Substitutions in an antibody Fv against the mask-1 KH domain

The target was the KH domain of ankyrin repeat and KH domain-containing protein mask-1 from Caenorhabditis elegans.

Target sequence: ESSWKLTIPAYAASRVIGKGGSNVNAVREATGAIIEINKIQESNKQAERTVLAKGTPEMVRYAMNII

Starting Fv: VH: QVQLVQSGAEVKKPGSSVKVSCKASGYTFTDHNIEWVRQAPGQGLEWMGIIFLRPRTADYNQRFKGRVTITADESTSTAYMELSSLRSEDTAVYYCARKGSGESLYIKLWGQGTLVTVSS VL: DIVMTQTPLSLSVTPGQPASISCRSSQSLLDFAGNSFLHWYLQKPGQSPQLLIYEASNRASGVPDRFSGSGSGTDFTLKISRVEAEDVGVYYCMQTRGRPYTFGQGTKLEIK

Predicted structure:
């Protein structure tokens, strides 16, 4: 089991997620990876978000390439 | 016409193995993953596992891990589920299924089901 | 594993009357995008399951508008505003928030 983390600015999170979760759902189905984006409560709009991908090495590698 | 067509009913003895096929047609096979769900007579539905066709890896319900193997042959657009060390409680209808569009996280299409009977 | 609990397990309804089925999950089925990964299926006698409602409240194509789904998080409801004879079968809720995917026990709907 492998895991991978990516820190992105909060303004980029909407592109990773997509409308109604469409992008992140497509990644989940294409790769089989567990994809989560944390909710970090910050007082400013420049807060960072963490994208976590977990799964087999193959799943995680595919997820990294798509994101 | 998008469909999943499964192999026919089987009668098996305890301790043996069964391999059920699921042939996909009407769409590009690698665009959707194949899942397996079983249903014992008069009982509810039980998810067994899925094969992710792009990374070519499977994930199994832990209660079957060690006995179930899910594979696929892209050249024939066919998925397979093999269940080993059969017991009488494995008597069930076995369905293959797939989700809707590539962004969908719900099963939409089901095969017709394959009855596997395990008896002495 | 996420445990899915349906109530009632059996339901007998006079044609034309409403029916309601509850499904509760042991964990939230919401993701960070606000979608609920709860789906409803009907299995008519002798048939494969068929999708009724996806993502808690969206009717699948071809499903009559007398079927509706509601709820969020851990509590979900399927409603049939007026039960017809063709609605007999077993109704299952299913979660796809996390593997292994799990189903409720099923609710058998019969006509009185």
């Amino acid at each position: 089991e492998s895991s991978w983390k990516l820190t992105i600015p909060a303004y980029a999170a909407s592109r990773v997620i997509g409308k109604g979760g469409s992008n992140v759902n497509a990644v989940r189905e294409a790769t089989g990876a567990i994809i989560e984006i944390n909710k970090i409560q910050e007082s400013n709009k420049q807060a960072e978000r963490t994208v976590l991908a977990k799964g087999t090495p193959e799943m995680v590698r595919y997820a990294m390439n798509i994101i | 016409q998008v469909q999943l067509v499964q192999s026919g009913a089987e009668v098996k003895k305890p301790g043996s193995s069964v391999k059920v096929s699921c042939k996909a047609s009407g769409y590009t096979f690698t665009d959707h993953n194949i899942e397996w769900v079983r249903q014992a007579p008069g009982q509810g539905l039980e998810w067994m596992g899925i094969i992710f066709l792009r990374p070519r890896t499977a994930d199994y319900n832990q209660r079957f891990k060690g006995r179930v193997t899910i594979t696929a042959d892209e050249s024939t657009s066919t998925a397979y589920m093999e269940l080993s060390s059969l017991r009488s409680e494995d008597t069930a209808v076995y369905y293959c299924a797939r989700k809707g569009s590539g962004e969908s996280l719900y099963i939409k299409l089901w095969g017709q089901g394959t009855l596997v009977t395990v008896s002495s | 594993d996420i445990v899915m609990t349906q109530t009632p397990l059996s339901l007998s309804v006079t044609p034309g009357q409403p029916a309601s089925i509850s499904c509760r999950s042991s964990q939230s089925l919401l993701d960070f995008a606000g979608n609920s990964f709860l789906h409803w299926y009907l299995q008519k006698p002798g048939q494969s399951p068929q999708l009724l409602i996806y993502e808690a409240s969206n009717r699948a194509s071809g499903v009559p508008d007398r079927f509706s789904g509601s709820g969020s998080g851990t509590d979900f409801t399927l409603k049939i505003s007026r039960v017809e004879a063709e609605d007999v079968g077993v109704y299952y809720c299913m979660q796809t928030r996390g593997r292994p995917y799990t189903f409720g026990q099923g609710t058998k709907l019969e006509i009185k």

The site comprised mainly helical target residues between I17 and G32, the strand residues I35 to I37, and E58, M59 and Y62 on a later helix. Numbering is sequential along each chain and follows no antibody scheme. All structures and binding outcomes here were predicted, and none was measured.

1. The first round changed heavy F to S at position 52, in CDR-H2, where the ring had rested on target T31, G32 and M59. In the model, this left the Fv far worse at binding. No reliable pose emerged, but serine was probably too small to cover that surface. The starting design remained the baseline.

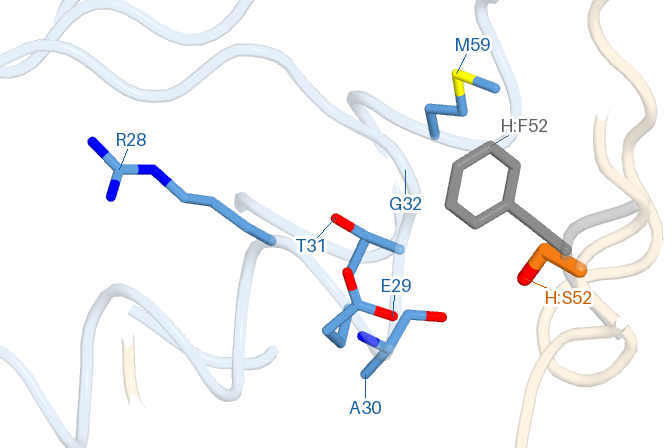
Heavy F to S at position 52, overlaid on the earlier pose near target T31, G32 and M59, with the old side chain gray, the new one orange and target residues blue. The close-ups each come from a single predicted structure, whose polar contacts are dashed; some don't hold up in repeat predictions, and the text doesn't count them.

2. Light F to V at position 32 was paired with light R to K at position 99. Light F32 had contacted target I17, V24, R28, E36 and I37, while light R99 had hydrogen-bonded to the target G32 backbone. The pair was predicted to be strongly affinity-reducing and was dropped. With no dependable pose, lost ring packing and lysine's shorter reach were both plausible causes.

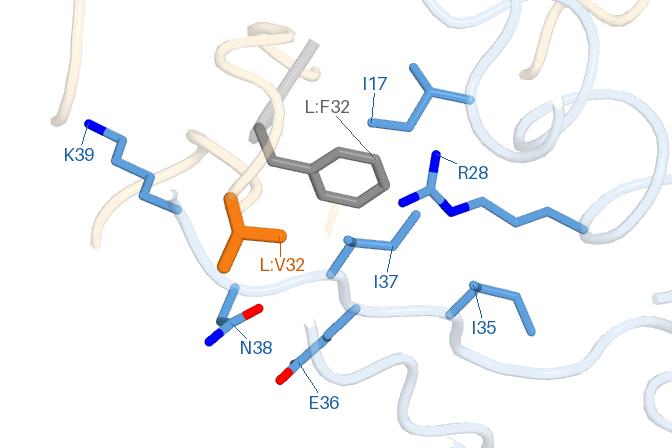
Light F to V at position 32, near target I17, R28, E36 and I37.

3. Light N to K at position 35 replaced a CDR-L1 residue that had hydrogen-bonded to the target G20 backbone. No effect on affinity was expected from the model, and the baseline stayed. Lysine kept the bond and also lay against target G20, suggesting that either polar side chain could serve this loop.

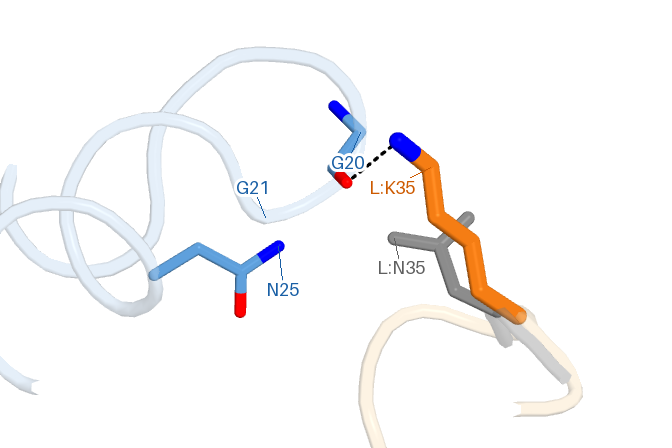
Light N to K at position 35, beside target G20, G21 and N25.

4. Light R to Y at position 99, in CDR-L3, changed only the residue bonded to the target G32 backbone. Predicted affinity stood far below that of the baseline, so arginine was retained. The complex could not be modelled with confidence. A rigid ring may have been unable to reach the backbone as flexible arginine did.

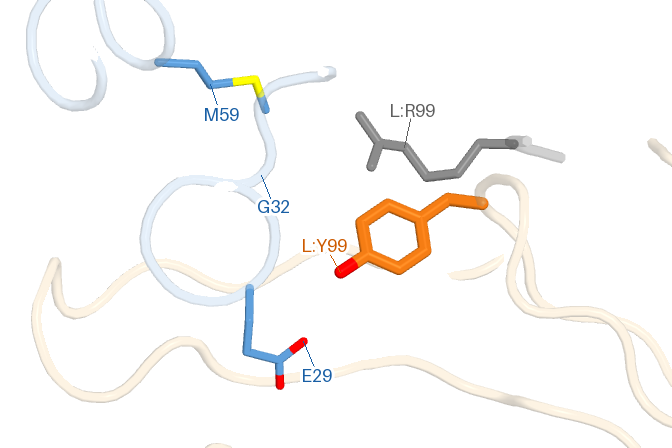
Light R to Y at position 99, near target E29, G32 and M59.

5. Heavy E to D at position 103 shortened a CDR-H3 side chain lying against target S22 and A26. The modelled Fv appeared no better or worse at binding, and glutamate stayed. Aspartate touched the same residues, so the extra methylene seemed to contribute little.

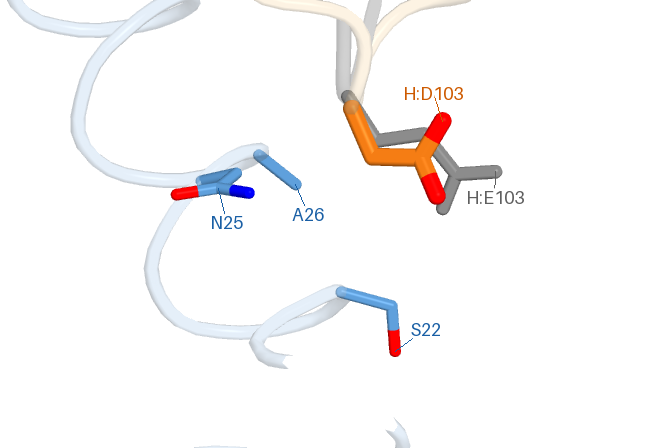
Heavy E to D at position 103, beside target S22, N25 and A26.

6. Heavy P to I at position 55 replaced a CDR-H2 proline that had contacted target T31, E58 and Y62. The substitution was computed to be affinity-enhancing and entered the baseline. Isoleucine settled against target M59 and Y62, while heavy F52 lost contact with target T31 and heavy T57 with target M59. A branched hydrocarbon suits methionine and tyrosine, and that packing probably outweighed the losses.

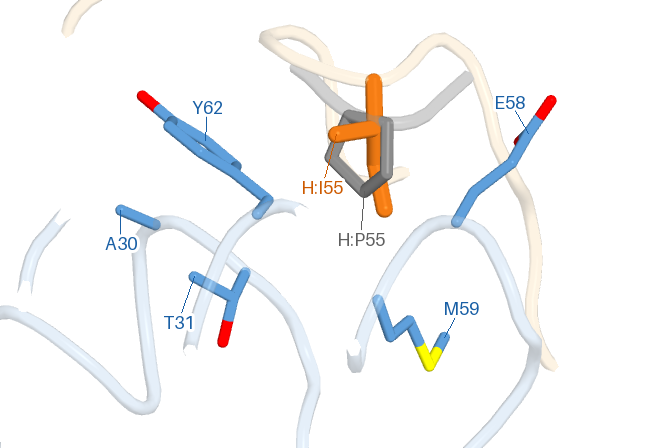
Heavy P to I at position 55, among target T31, E58, M59 and Y62.

7. Heavy N to Y at position 33, in CDR-H1, removed an amide that had hydrogen-bonded to both the backbone and side chain of target E29. The predicted effect on affinity was severely detrimental, and asparagine was kept. There was no trustworthy pose to inspect, but tyrosine was probably too bulky to reproduce those close bonds.

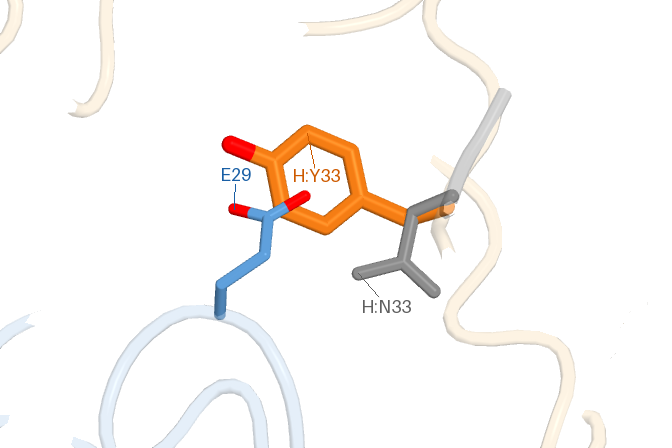
Heavy N to Y at position 33, overlaid on the earlier pose beside target E29.

8. This round combined light D to N at position 31 with light R to E at position 99. The aspartate had formed a salt bridge with target R28, and the arginine had lain against target G32 and bonded to its backbone. Computed affinity fell far below the baseline, and neither substitution was kept. No pose was reliable. Neutralizing the aspartate, losing arginine's hydrogen-bond donors, or both could have been responsible.

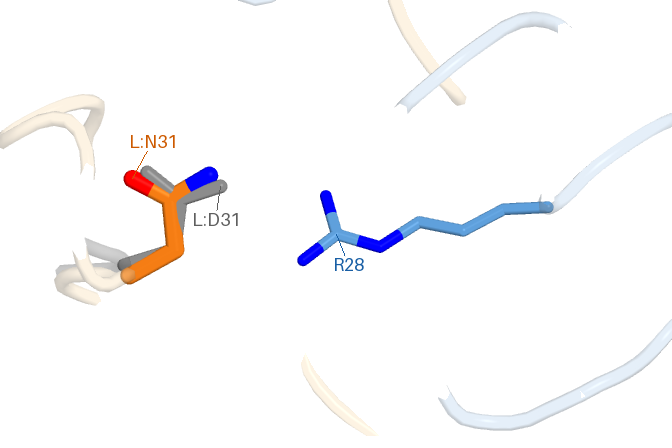
Light D to N at position 31, overlaid on the earlier pose beside target R28.

9. Light F to H at position 32 exchanged the CDR-L1 ring that had touched target I17, V24, R28, E36 and I37. In the model, this left the Fv worse at binding, so phenylalanine stayed. Histidine gained a hydrogen bond to the target I37 backbone but packed against that residue alone. A polar bond apparently did not repay the loss of broad, largely hydrophobic contact.

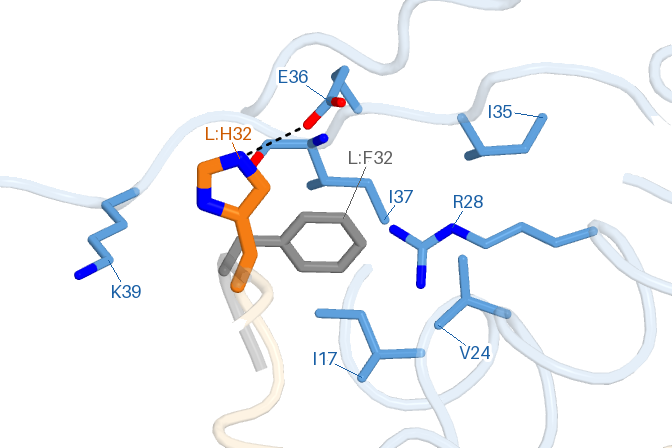
Light F to H at position 32, among target I17, V24, R28, E36 and I37.

10. Heavy R to N at position 54 came with heavy E to H at position 103. In the baseline, the arginine had leaned on target Y62 and the glutamate on target S22. The pair was predicted to enhance affinity, and both were carried forward. Heavy N54 kept the target Y62 contact and hydrogen-bonded to the target A30 backbone, while heavy H103 covered target S22 and A26. Either the new bond or the wider packing may have helped, but their contributions were not separated.

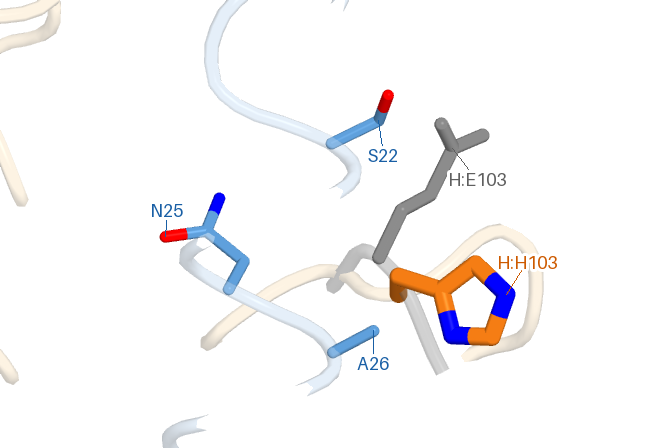
Heavy E to H at position 103, beside target S22, N25 and A26.

11. Heavy I to P at position 55 put proline back where isoleucine now contacted target E58, M59 and Y62. The computed effect on affinity was strongly detrimental, and isoleucine remained. As in round 6, better hydrophobic packing was the likely advantage of isoleucine. This variant had no credible pose although the starting design had accommodated proline, so the newer substitutions may have raised its cost.

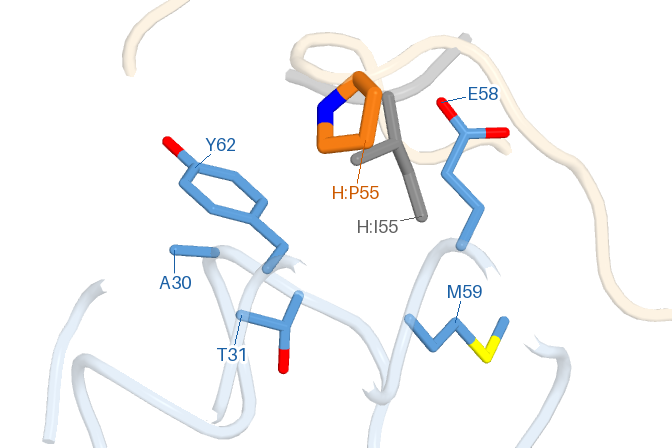
Heavy I to P at position 55, overlaid on the earlier pose near target E58, M59 and Y62.

12. Heavy N to I at position 54 replaced the residue that had bonded to the target A30 backbone and touched target Y62. Predicted affinity stood far below that of the baseline, which was retained. The pose was uncertain. Unlike asparagine and the earlier arginine, isoleucine has a nonpolar, beta-branched side chain, which could not make that bond and may have crowded the loop.

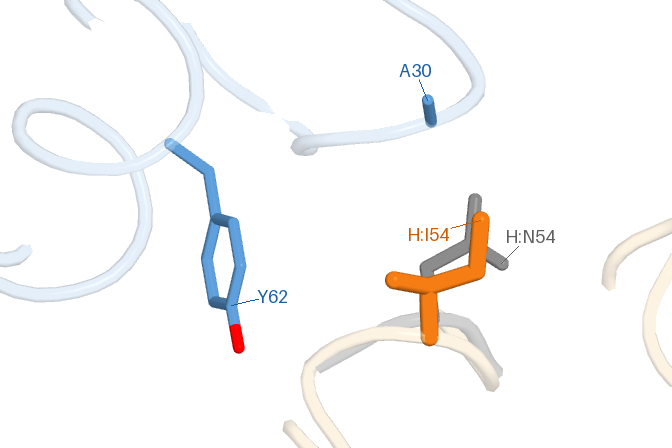
Heavy N to I at position 54, near target A30 and Y62.

13. Heavy N to M at position 33 was combined with light D to E at position 31. The asparagine had hydrogen-bonded to target E29, and the aspartate had paired with target R28. The modelled Fv appeared far worse at binding, and both substitutions were discarded. No convincing pose was available to assign the cause. Methionine lacked the amide, while glutamate kept the charge but may have misplaced it.

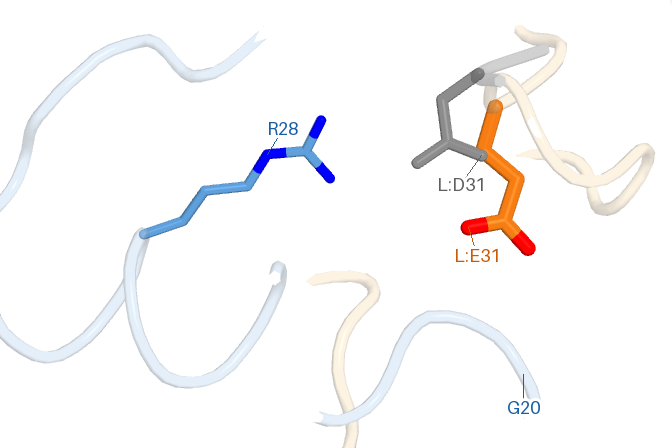
Light D to E at position 31, overlaid on the earlier pose near target G20 and R28.

14. Heavy K to N at position 99, in CDR-H3, replaced a lysine that had lain along target E29 and formed a salt bridge with it. The change was predicted to be sharply affinity-reducing, so lysine stayed. The Fv could not be placed reliably, probably because a short, neutral amide supplied neither the reach nor the charge for that glutamate.

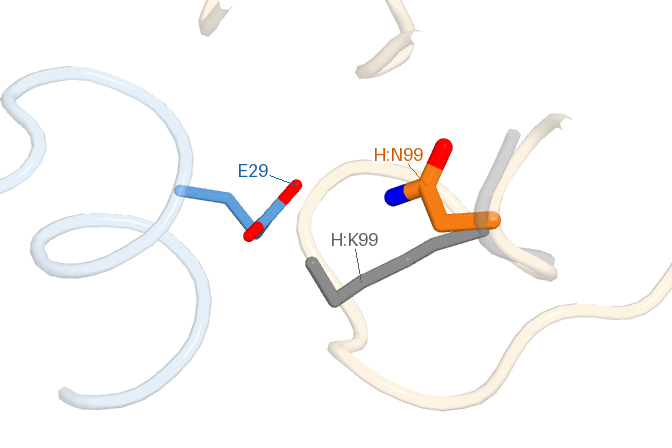
Heavy K to N at position 99, overlaid on the earlier pose beside target E29.

15. Heavy G to R at position 102 added a side chain at a CDR-H3 position with no consistent target contact. The predicted effect on affinity was beneficial, and the variant became the baseline. Arginine only grazed target N25, A26 and E29, so direct contacts did not explain the gain.

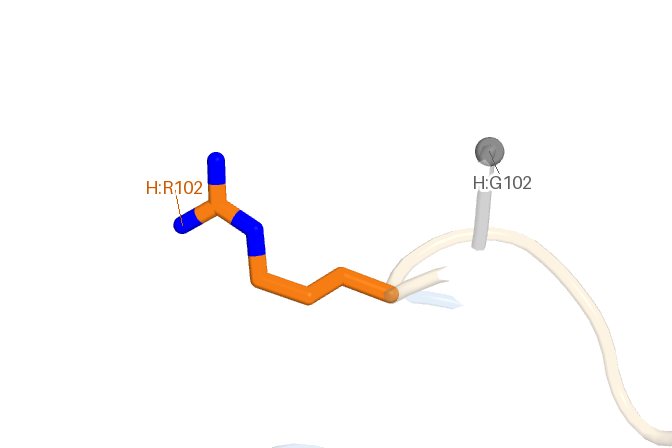
Heavy G to R at position 102, with the old binder overlaid on the new pose and no target residue near enough to draw.

The best design came from round 15 and carried four heavy substitutions: R to N at position 54, P to I at position 55, G to R at position 102 and E to H at position 103. It was predicted to bind far better than the start, with moderate confidence in the modelled interface.

Final Fv: VH: QVQLVQSGAEVKKPGSSVKVSCKASGYTFTDHNIEWVRQAPGQGLEWMGIIFLNIRTADYNQRFKGRVTITADESTSTAYMELSSLRSEDTAVYYCARKGSRHSLYIKLWGQGTLVTVSS VL: DIVMTQTPLSLSVTPGQPASISCRSSQSLLDFAGNSFLHWYLQKPGQSPQLLIYEASNRASGVPDRFSGSGSGTDFTLKISRVEAEDVGVYYCMQTRGRPYTFGQGTKLEIK

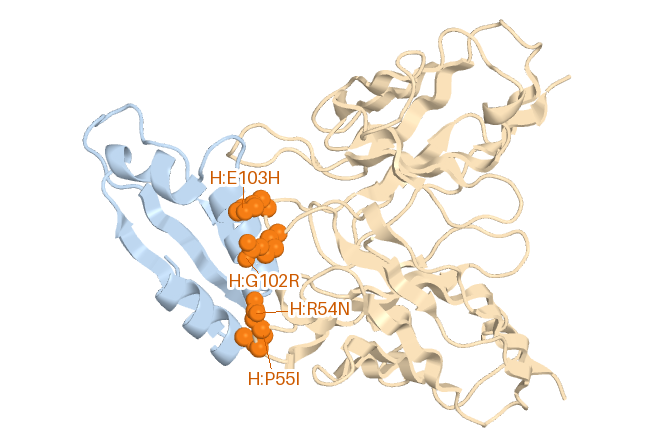
The final complex, with the target pale blue, the Fv pale orange and side chains that differ from the start as orange spheres.

Overall, the predictions favored hydrophobic side chains on two patches: light F32 against target I17, V24 and I37, and heavy F52 and I55 around target M59 and Y62. They also favored complementary charges, with heavy K99 meeting target E29 and light D31 meeting target R28, although light D31 was never changed alone. Hydrogen-bonding side chains suited the exposed backbone, where heavy N33, heavy N54 and light R99 reached target E29, A30 and G32, respectively. Heavy R102 was favored for unclear reasons. Heavy H103 bonded to target S22 and N25 in the final model, but its own benefit was not isolated, and light position 35 accepted either N or K. The predictions argued against smaller or more polar replacements for the two phenylalanines, proline at heavy 55, loss of the charge at heavy 99, and tyrosine or isoleucine where they displaced a backbone hydrogen bond.